# Designing an antibody Fv against the cation-independent mannose-6-phosphate receptor

The target is a domain of the bovine cation-independent mannose-6-phosphate receptor: LLCGVSDGKQRFDLSALARHSELEQNWEAVDGSQREAEKKHFFINICHRVLQTGQARGCPEDAAVCAVDKNGSKNLGRFISSPTREKGNIQLSYSDGDECGGGQKIITNITLMCKPGDLESAPVLTTSRADGCFYEFEWRTAAACVL

The starting Fv, with VH and VL each numbered sequentially: VH: QVQLVQSGAEVKKPGASVKVSCKAFGYTFTDYYLHWVRQAPGQGLEWVGWINPNSGGTRYAQKFQGRVTMTRDTSISTAYMELSRLRSDDTAVYYCAREPWYTYGFFDYWGQGTMVTVSS VL: DIQMTQSPSSVSASVGDRVTIACRASQSIRSYLNWYQQRPGKAPQLLIYAASSLQSGVPSRFSGSGSGTDFTLTINSLQPEDFATYYCQQSYRIPYTFGGGTKLEIK

Predicted starting complex, target first:
Amino acid sequence: LLCGVSDGKQRFDLSALARHSELEQNWEAVDGSQREAEKKHFFINICHRVLQTGQARGCPEDAAVCAVDKNGSKNLGRFISSPTREKGNIQLSYSDGDECGGGQKIITNITLMCKPGDLESAPVLTTSRADGCFYEFEWRTAAACVL
Amino acid sequence: QVQLVQSGAEVKKPGASVKVSCKAFGYTFTDYYLHWVRQAPGQGLEWVGWINPNSGGTRYAQKFQGRVTMTRDTSISTAYMELSRLRSDDTAVYYCAREPWYTYGFFDYWGQGTMVTVSS
Amino acid sequence: DIQMTQSPSSVSASVGDRVTIACRASQSIRSYLNWYQQRPGKAPQLLIYAASSLQSGVPSRFSGSGSGTDFTLTINSLQPEDFATYYCQQSYRIPYTFGGGTKLEIK
């Protein structure tokens, strides 16, 4: 598996967003449309499983995205595919998450968009499908810029 | 008023199993993790594991993996810890304790403890 | 696993004294450090969570400080009811682990 993509002329490397050490923190997003007691918190890593520390300490071991709410923690997808180029952006698709009904497993897509000079931004939840089987995040970051 | 009430003391022989109960009062049982912590006589505290009463999901300390089973019955707000293949060094007071979800992982209320004695 | 080292293992003190108890983690646990008091024959009771936050109903003479690997519980103006054993506990990662305890005795 690669943490980047190349199209022969342009090279992209997402490894600056990867979190490997327990001294670091997962990237986070919140579904702010919920009441405080019902809020779903998302812990996200790039090209790596989430760190099972702090508020993510109960996350499944192999999740690359983990959702936590009062019902527990769920695997929203594993890092088992390399990033791809999608319409000028980079897409990272995490698949083979927890079962979510009808024999389906949760998939999470992250679309990374170049924003020069910004490595401290955060992913933003853009889609949470009502069946609980599909999530999308968008992320404007310098890490998505050409090398 | 929040309260956790545990089953009574147990005396067991090596090789047997024990099942301790912890009944919750005064709060929504499924909104809190329920942990088990033990304390051998004159010794410190040792985490055994947790159960999420809503999902039934569990995590155990590695030294108990394969010997401990944590379950719950949400209809009576009761958690259970079963420890099998008992040995003399399992002699301890076993506590249940609750942890509010999405916090710094503290135990705000504890049961009174259940003494389990393992002797020949 | 994260090792929690408490010191001292025991301390003798008088009513009115200031007592400090140290707790060290084998790796950074940020502020995921909790303190408990256990009186003889009783279950532990939460004193401080998140390194420095005082639990409701706990007297203000108790305070906690620290982050990362080094933490301190302080009792100002010790009272007779404070003679007990104190434990630190990390909740940064599973399994949760406790310090070995500090027994506080009347001098």
């Amino acid at each position: 598996l690669l943490c980047g993509v190349s199209d022969g002329k342009q090279r992209f490397d997402l490894s600056a967003l990867a979190r490997h050490s327990e001294l670091e923190q997962n990237w986070e997003a919140v579904d702010g449309s919920q009441r405080e007691a019902e809020k779903k918190h998302f812990f996200i890593n790039i090209c790596h499983r989430v760190l099972q520390t702090g508020q993510a300490r109960g996350c499944p071991e192999d999740a690359a995205v983990c959702a936590v709410d009062k019902n527990g923690s769920k695997n929203l997808g594993r890092f088992i595919s390399s990033p791809t180029r999608e319409k000028g952006n980079i897409q990272l698709s995490y698949s083979d998450g927890d079962e979510c009904g009808g024999g389906q497993k949760i998939i999470t897509n992250i679309t990374l968009m170049c924003k020069p000079g910004d490595l401290e931004s955060a992913p933003v939840l853009t889609t949470s499908r009502a069946d609980g089987c599909f999530y999308e995040f968008e992320w404007r970051t310098a890490a998505a810029c050409v090398l | 008023q929040v309260q956790l009430v545990q089953s009574g003391a147990e005396v067991k022989k090596p090789g047997a199993s024990v099942k301790v109960s912890c009944k919750a009062f005064g709060y929504t049982f499924t909104d809190y993790y329920l942990h088990w912590v033990r304390q051998a006589p004159g010794q410190g505290l040792e985490w055994v594991g947790w159960i999420n009463p809503n999902s039934g999901g569990t995590r155990y300390a590695q030294k108990f993996q394969g010997r401990v089973t944590m379950t719950r019955d949400t209809s009576i707000s009761t958690a259970y810890m079963e420890l099998s293949r008992l040995r003399s060094d399992d002699t301890a007071v076993y506590y249940c304790a609750r942890e509010p979800w999405y916090t710094y992982g503290f135990f705000d209320y504890w049961g009174q403890g259940t003494m389990v004695t393992v002797s020949s | 696993d994260i090792q929690m080292t408490q010191s001292p293992s025991s301390v003798s003190a008088s009513v009115g004294d200031r007592v400090t108890i140290a707790c060290r983690a084998s790796q950074s646990i940020r502020s995921y450090l909790n303190w408990y008091q256990q009186r003889p024959g009783k279950a532990p009771q939460l004193l401080i969570y998140a390194a420095s936050s005082l639990q409701s109903g706990v007297p203000s003479r108790f305070s906690g400080s620290g982050s990362g690997t080094d933490f301190t519980l302080t009792i100002n103006s010790l009272q007779p009811e404070d003679f007990a054993t104190y434990y630190c506990q990390q909740s940064y990662r599973i399994p949760y682990t406790f310090g070995g305890g500090t027994k506080l005795e009347i001098k």

All structures here, and all verdicts on whether a substitution strengthens, weakens or maintains binding, come from computation rather than measurement.

1. What happens with VH Gly105Val/VL Arg30Thr? Predicted affinity falls sharply, so the starting design remains the parent sequence. In the parent, VH Gly105 in CDR-H3 grazes target Arg57, and VL Arg30 in CDR-L1 rests against target Gln25. The mutant cannot be placed reliably on the target. Valine may crowd the site or distort a loop that needs glycine's flexibility, but its effect cannot be separated from the threonine's.

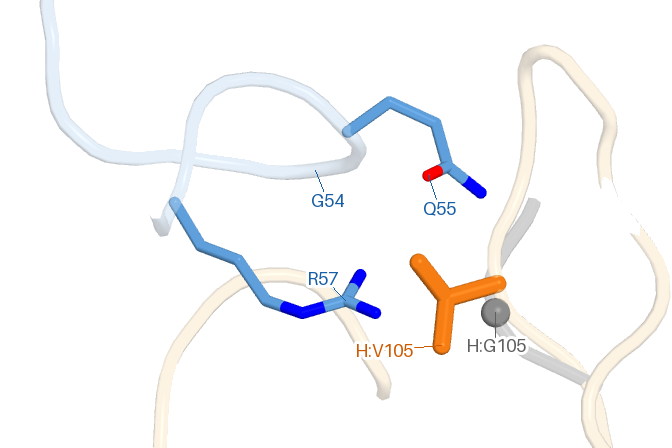
VH Gly105Val near target Gly54, Gln55 and Arg57, with the old binder overlaid on the new pose, the old side chain gray, the new one orange and target residues blue. Only one of the repeated predictions is pictured each time, with dashes for its possible hydrogen bonds; a bond that most other predictions lack is treated as absent in the text.

2. Does VL Arg24Gln make a difference? Predicted affinity stays about level, and the parent sequence is kept. Neither residue at this CDR-L1 position makes lasting contact with the target, which probably explains why removing the charge matters little.

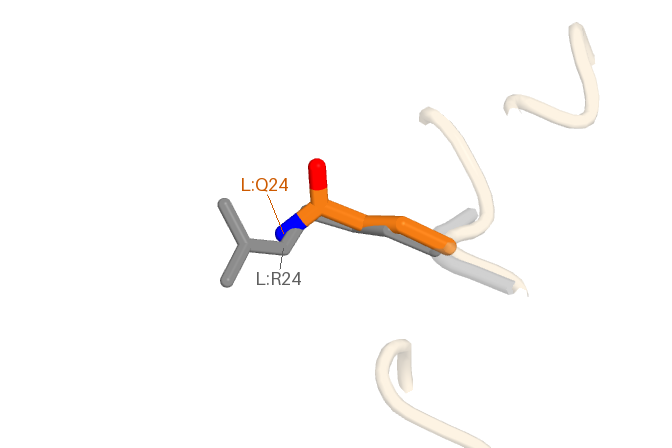
VL Arg24Gln, with no target residue near enough to draw.

3. How does VH Thr103Ser/VL Arg30Tyr/VL Ala50Lys fare? Predicted affinity rises, and this mutant becomes the parent sequence. VL Tyr30 lies against target Gln25, as arginine did, and adds a hydrogen bond to the backbone of target Leu23. VH Ser103 keeps threonine's bonds to target Gln55 and Arg57, which come from the binder's main chain. VL position 50 has no stable contact before or after. Elsewhere, CDR-H2 rearranges its hydrogen bonds around target Lys70 and Asn71. The tyrosine's new bond may help, but no single substitution can take the credit.

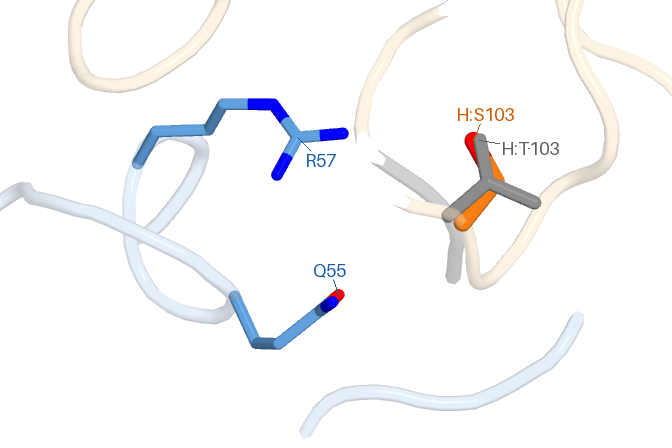
VH Thr103Ser with target Gln55 and Arg57.

4. What does VH Leu34Met/VH Tyr109Ser/VL Arg24Gln do? It leaves predicted affinity essentially unchanged and is set aside. All three positions belong to CDRs, yet none steadily engages the target with either side chain. A CDR residue need not be an interface residue.

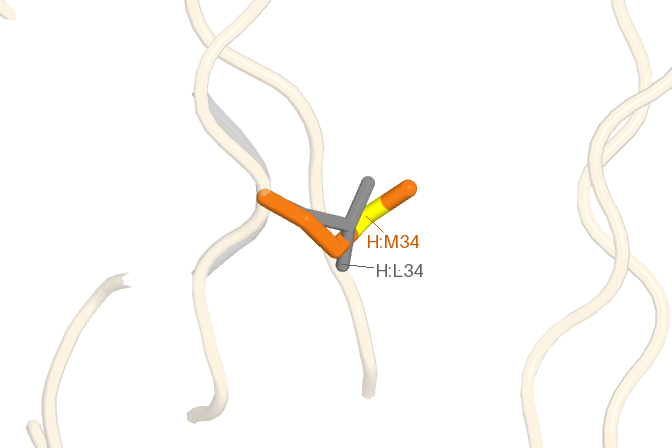
VH Leu34Met, with no target residue within drawing range.

5. What follows from VL Ser28Tyr? Predicted affinity holds steady, so the parent sequence stands. Serine in this CDR-L1 position only brushes target Leu23, whereas the tyrosine settles against it. An aromatic ring is a reasonable partner for leucine, but the added contact brings no evident gain.

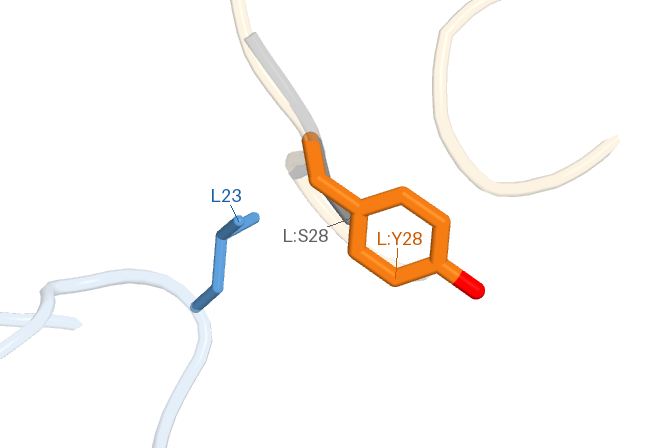
VL Ser28Tyr beside target Leu23.

6. And the pairing VL Arg24Gln/VL Ser28Tyr? There is little change in predicted affinity, and neither substitution is adopted. VL Tyr28 again meets target Leu23, while VL Gln24 stays out of the interface. VL Arg93 loses its salt bridge to target Glu22, a loss that is either cheap or offset by new packing.

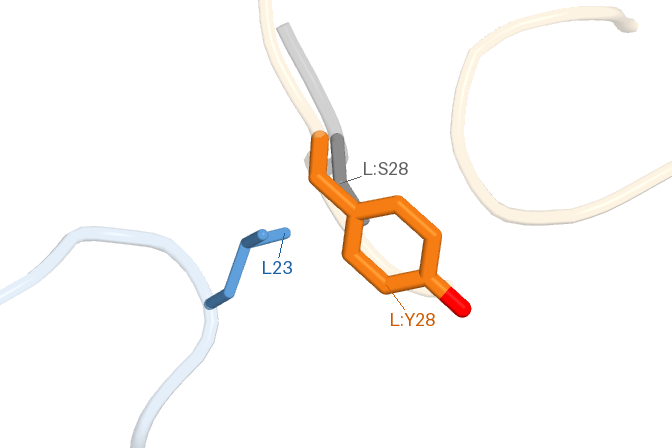
VL Ser28Tyr in the double mutant, with target Leu23.

7. How does the complex respond to VH Asn54Asp? Predicted affinity falls steeply, and asparagine stays. In CDR-H2, VH Asn54 hydrogen-bonds to the backbone of target Lys70 and leans on target Asn71. Aspartate retains only a glancing contact with the latter. Neighbouring hydrogen bonds shift or vanish, and VH Asp31 loses its salt bridge to target Lys70. An acid near a lysine can look attractive, but aspartate lacks asparagine's side-chain hydrogen-bond donor, which this network probably needs.

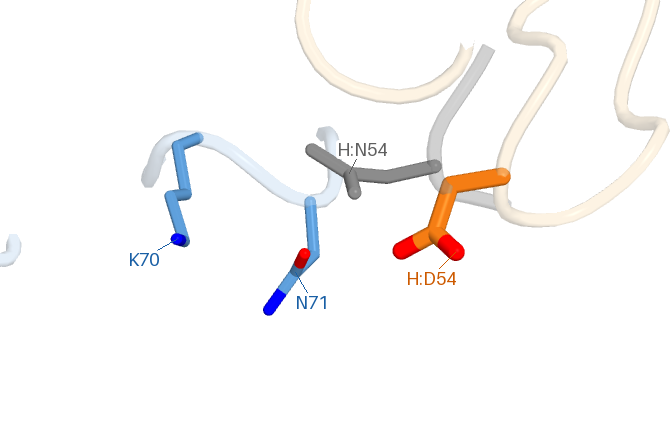
VH Asn54Asp with target Lys70 and Asn71.

8. What comes of VL Ser28Tyr/VL Tyr92Trp? A slight rise in predicted affinity makes this the new parent sequence. VL Tyr28 turns serine's faint contact with target Leu23 into packing. In CDR-L3, VL Trp92 gives up tyrosine's hydrogen bond to the backbone of target Glu22, but still covers target Thr53 and Gly54 and keeps the main-chain bond to that glycine. Since VL Ser28Tyr alone was neutral, the gain plausibly involves tryptophan's broader ring, by itself or together with VL Tyr28.

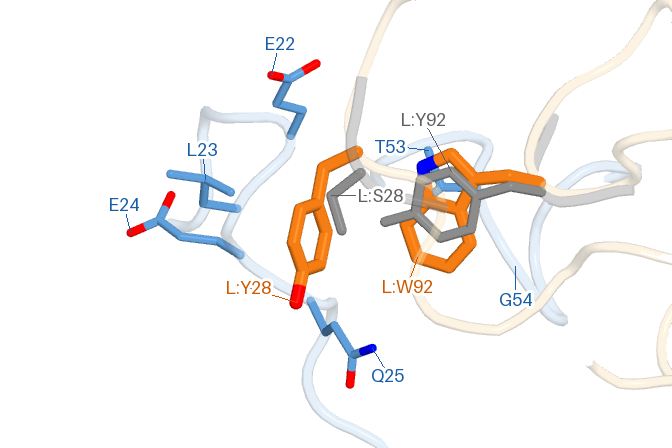
VL Tyr92Trp and VL Ser28Tyr with target Glu22 to Gln25, Thr53 and Gly54.

9. Where does VL Tyr30Arg/VL Ser31Asn lead? Predicted affinity hardly moves, and the parent sequence is retained. VL Arg30 trades tyrosine's packing on target Gln25 and its bond to the target Leu23 backbone for a hydrogen bond to that glutamine, apparently an even exchange. VL position 31 has no regular partner as either serine or asparagine.

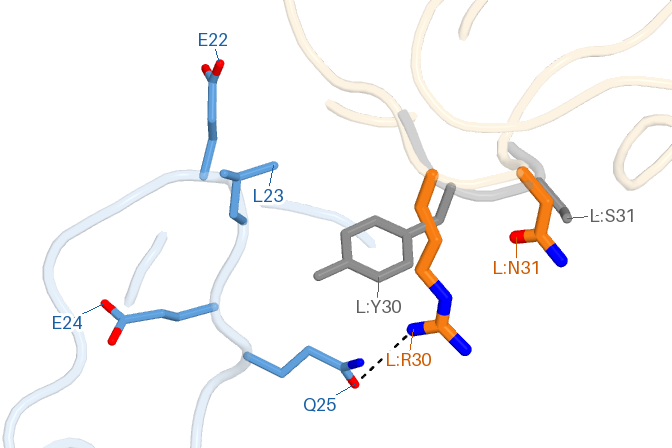
VL Tyr30Arg/VL Ser31Asn with target Glu22, Leu23, Glu24 and Gln25.

10. What is the effect of VH Ser55Lys/VL Arg93Lys? Predicted affinity is about the same, so the pair is not kept. VH Lys55 lies along target Asn71, replacing serine's hydrogen bond to that residue's backbone. VL Lys93 leaves arginine's contact with target Thr53 and forms a salt bridge with target Glu22. Gains and losses may cancel.

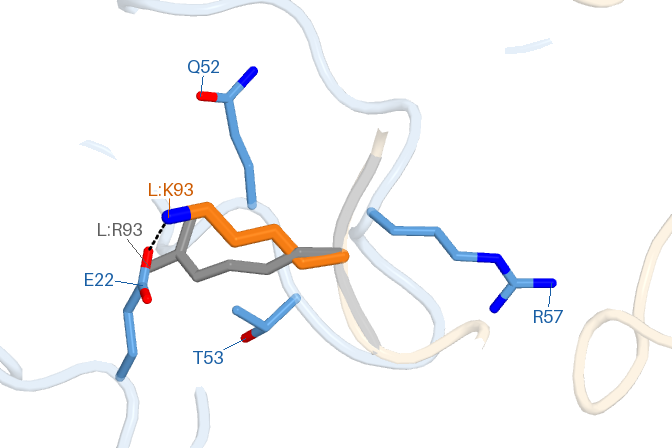
VL Arg93Lys with target Glu22, Gln52, Thr53 and Arg57.

11. What about VH Ser55Lys alone? Predicted affinity shows no real shift, and the parent sequence carries on. Packing against target Asn71 again replaces the hydrogen bond, suggesting that this CDR-H2 position accepts either kind of contact.

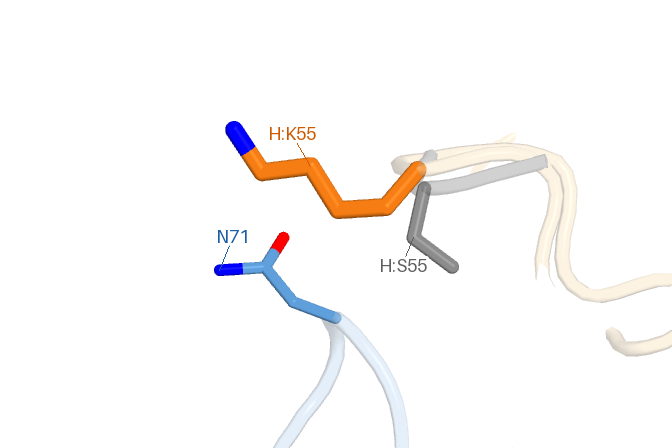
VH Ser55Lys beside target Asn71.

12. How does VL Tyr30Arg/VL Arg93Lys compare? It roughly matches the parent sequence in predicted affinity and is not carried forward. VL Arg30 both hydrogen-bonds to and rests on target Gln25, though tyrosine's bond to target Leu23 is gone. VL Lys93 pairs with target Glu22 while keeping contact with target Thr53. Surface salt bridges often yield little because both charges must shed water, which may apply here.

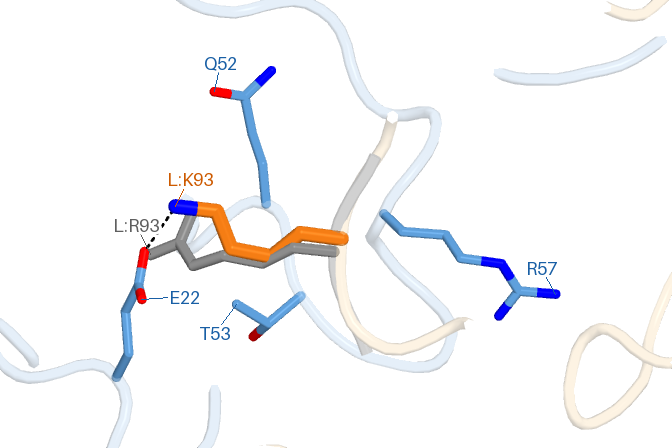
VL Arg93Lys in this double mutant, near target Glu22, Gln52, Thr53 and Arg57.

13. What does VH Arg59Glu bring? A large fall in predicted affinity leaves the parent sequence in place. VH Arg59 in CDR-H2 hydrogen-bonds to the backbone of target Gly58, and with glutamate no dependable binding arrangement emerges. Glutamate is shorter, oppositely charged and unable to donate to a backbone carbonyl, and any of these differences could be responsible.

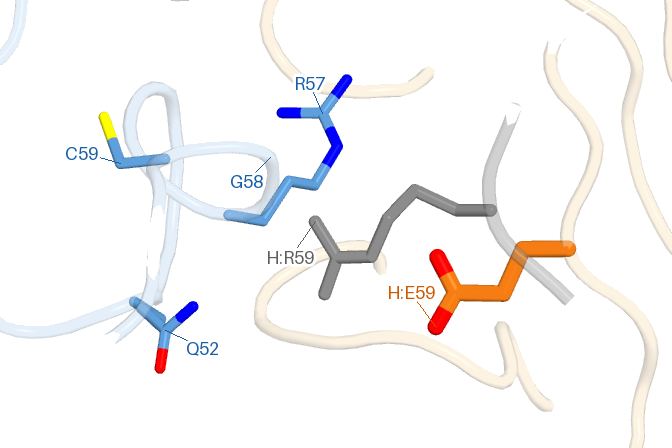
VH Arg59Glu with target Gln52, Arg57, Gly58 and Cys59.

14. What happens with VH Ser55Lys/VL Tyr30Arg/VL Arg93Lys? Predicted affinity rises slightly, and the mutant becomes the parent sequence. VH Lys55 lies against target Asn71, VL Arg30 bonds to and rests on target Gln25, and VL Lys93 adds the salt bridge to target Glu22. The bonds that serine and tyrosine made to the target backbone are lost. These same exchanges appeared in neutral mutants, so the contacts do not explain why the combination comes out ahead.

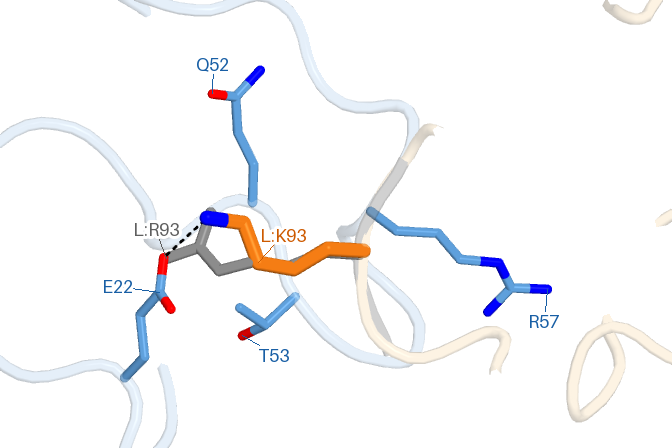
VL Arg93Lys in the triple mutant, with target Glu22, Gln52, Thr53 and Arg57.

The best design overall carries VH Ser55Lys/VH Thr103Ser/VL Ser28Tyr/VL Ala50Lys/VL Tyr92Trp/VL Arg93Lys, with VL position 30 back at its original arginine. Its interface is modelled with confidence, and its predicted affinity is far above the starting design's.

Its sequence is: VH: QVQLVQSGAEVKKPGASVKVSCKAFGYTFTDYYLHWVRQAPGQGLEWVGWINPNKGGTRYAQKFQGRVTMTRDTSISTAYMELSRLRSDDTAVYYCAREPWYSYGFFDYWGQGTMVTVSS VL: DIQMTQSPSSVSASVGDRVTIACRASQYIRSYLNWYQQRPGKAPQLLIYKASSLQSGVPSRFSGSGSGTDFTLTINSLQPEDFATYYCQQSWKIPYTFGGGTKLEIK

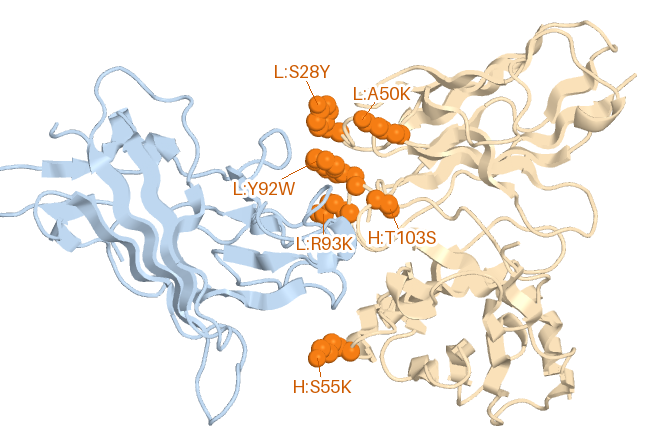
The final complex, with the target pale blue, the binder pale orange and side chains that differ from the start as orange spheres.

The predictions favor a binder that surrounds target Arg57, with a salt bridge from VH Glu99 and hydrogen bonds from VL Tyr96 and the backbones of VH Ser103 and VL Ser91. Aromatic residues supply much of the packing: VH Trp101 and VH Tyr102 around target His41, VH Trp50 on target Gly58, and VL Tyr32 and VL Trp92 on target Gly54. VH Asp31 offers an acid to target Lys70. Most of these positions were never varied, so their importance is inferred from the modelled structure.

Other positions allow more choice: arginine or tyrosine at VL 30 against target Gln25, lysine or arginine at VL 93 near target Glu22, tyrosine or serine at VL 28, and lysine or serine at VH 55. Every predicted gain came from a combination of substitutions.

The predictions also favor keeping the hydrogen-bond donors VH Asn54 and VH Arg59 facing the target's backbone. They disfavor an acidic side chain at either position, as well as the pairing of valine at VH 105 with threonine at VL 30.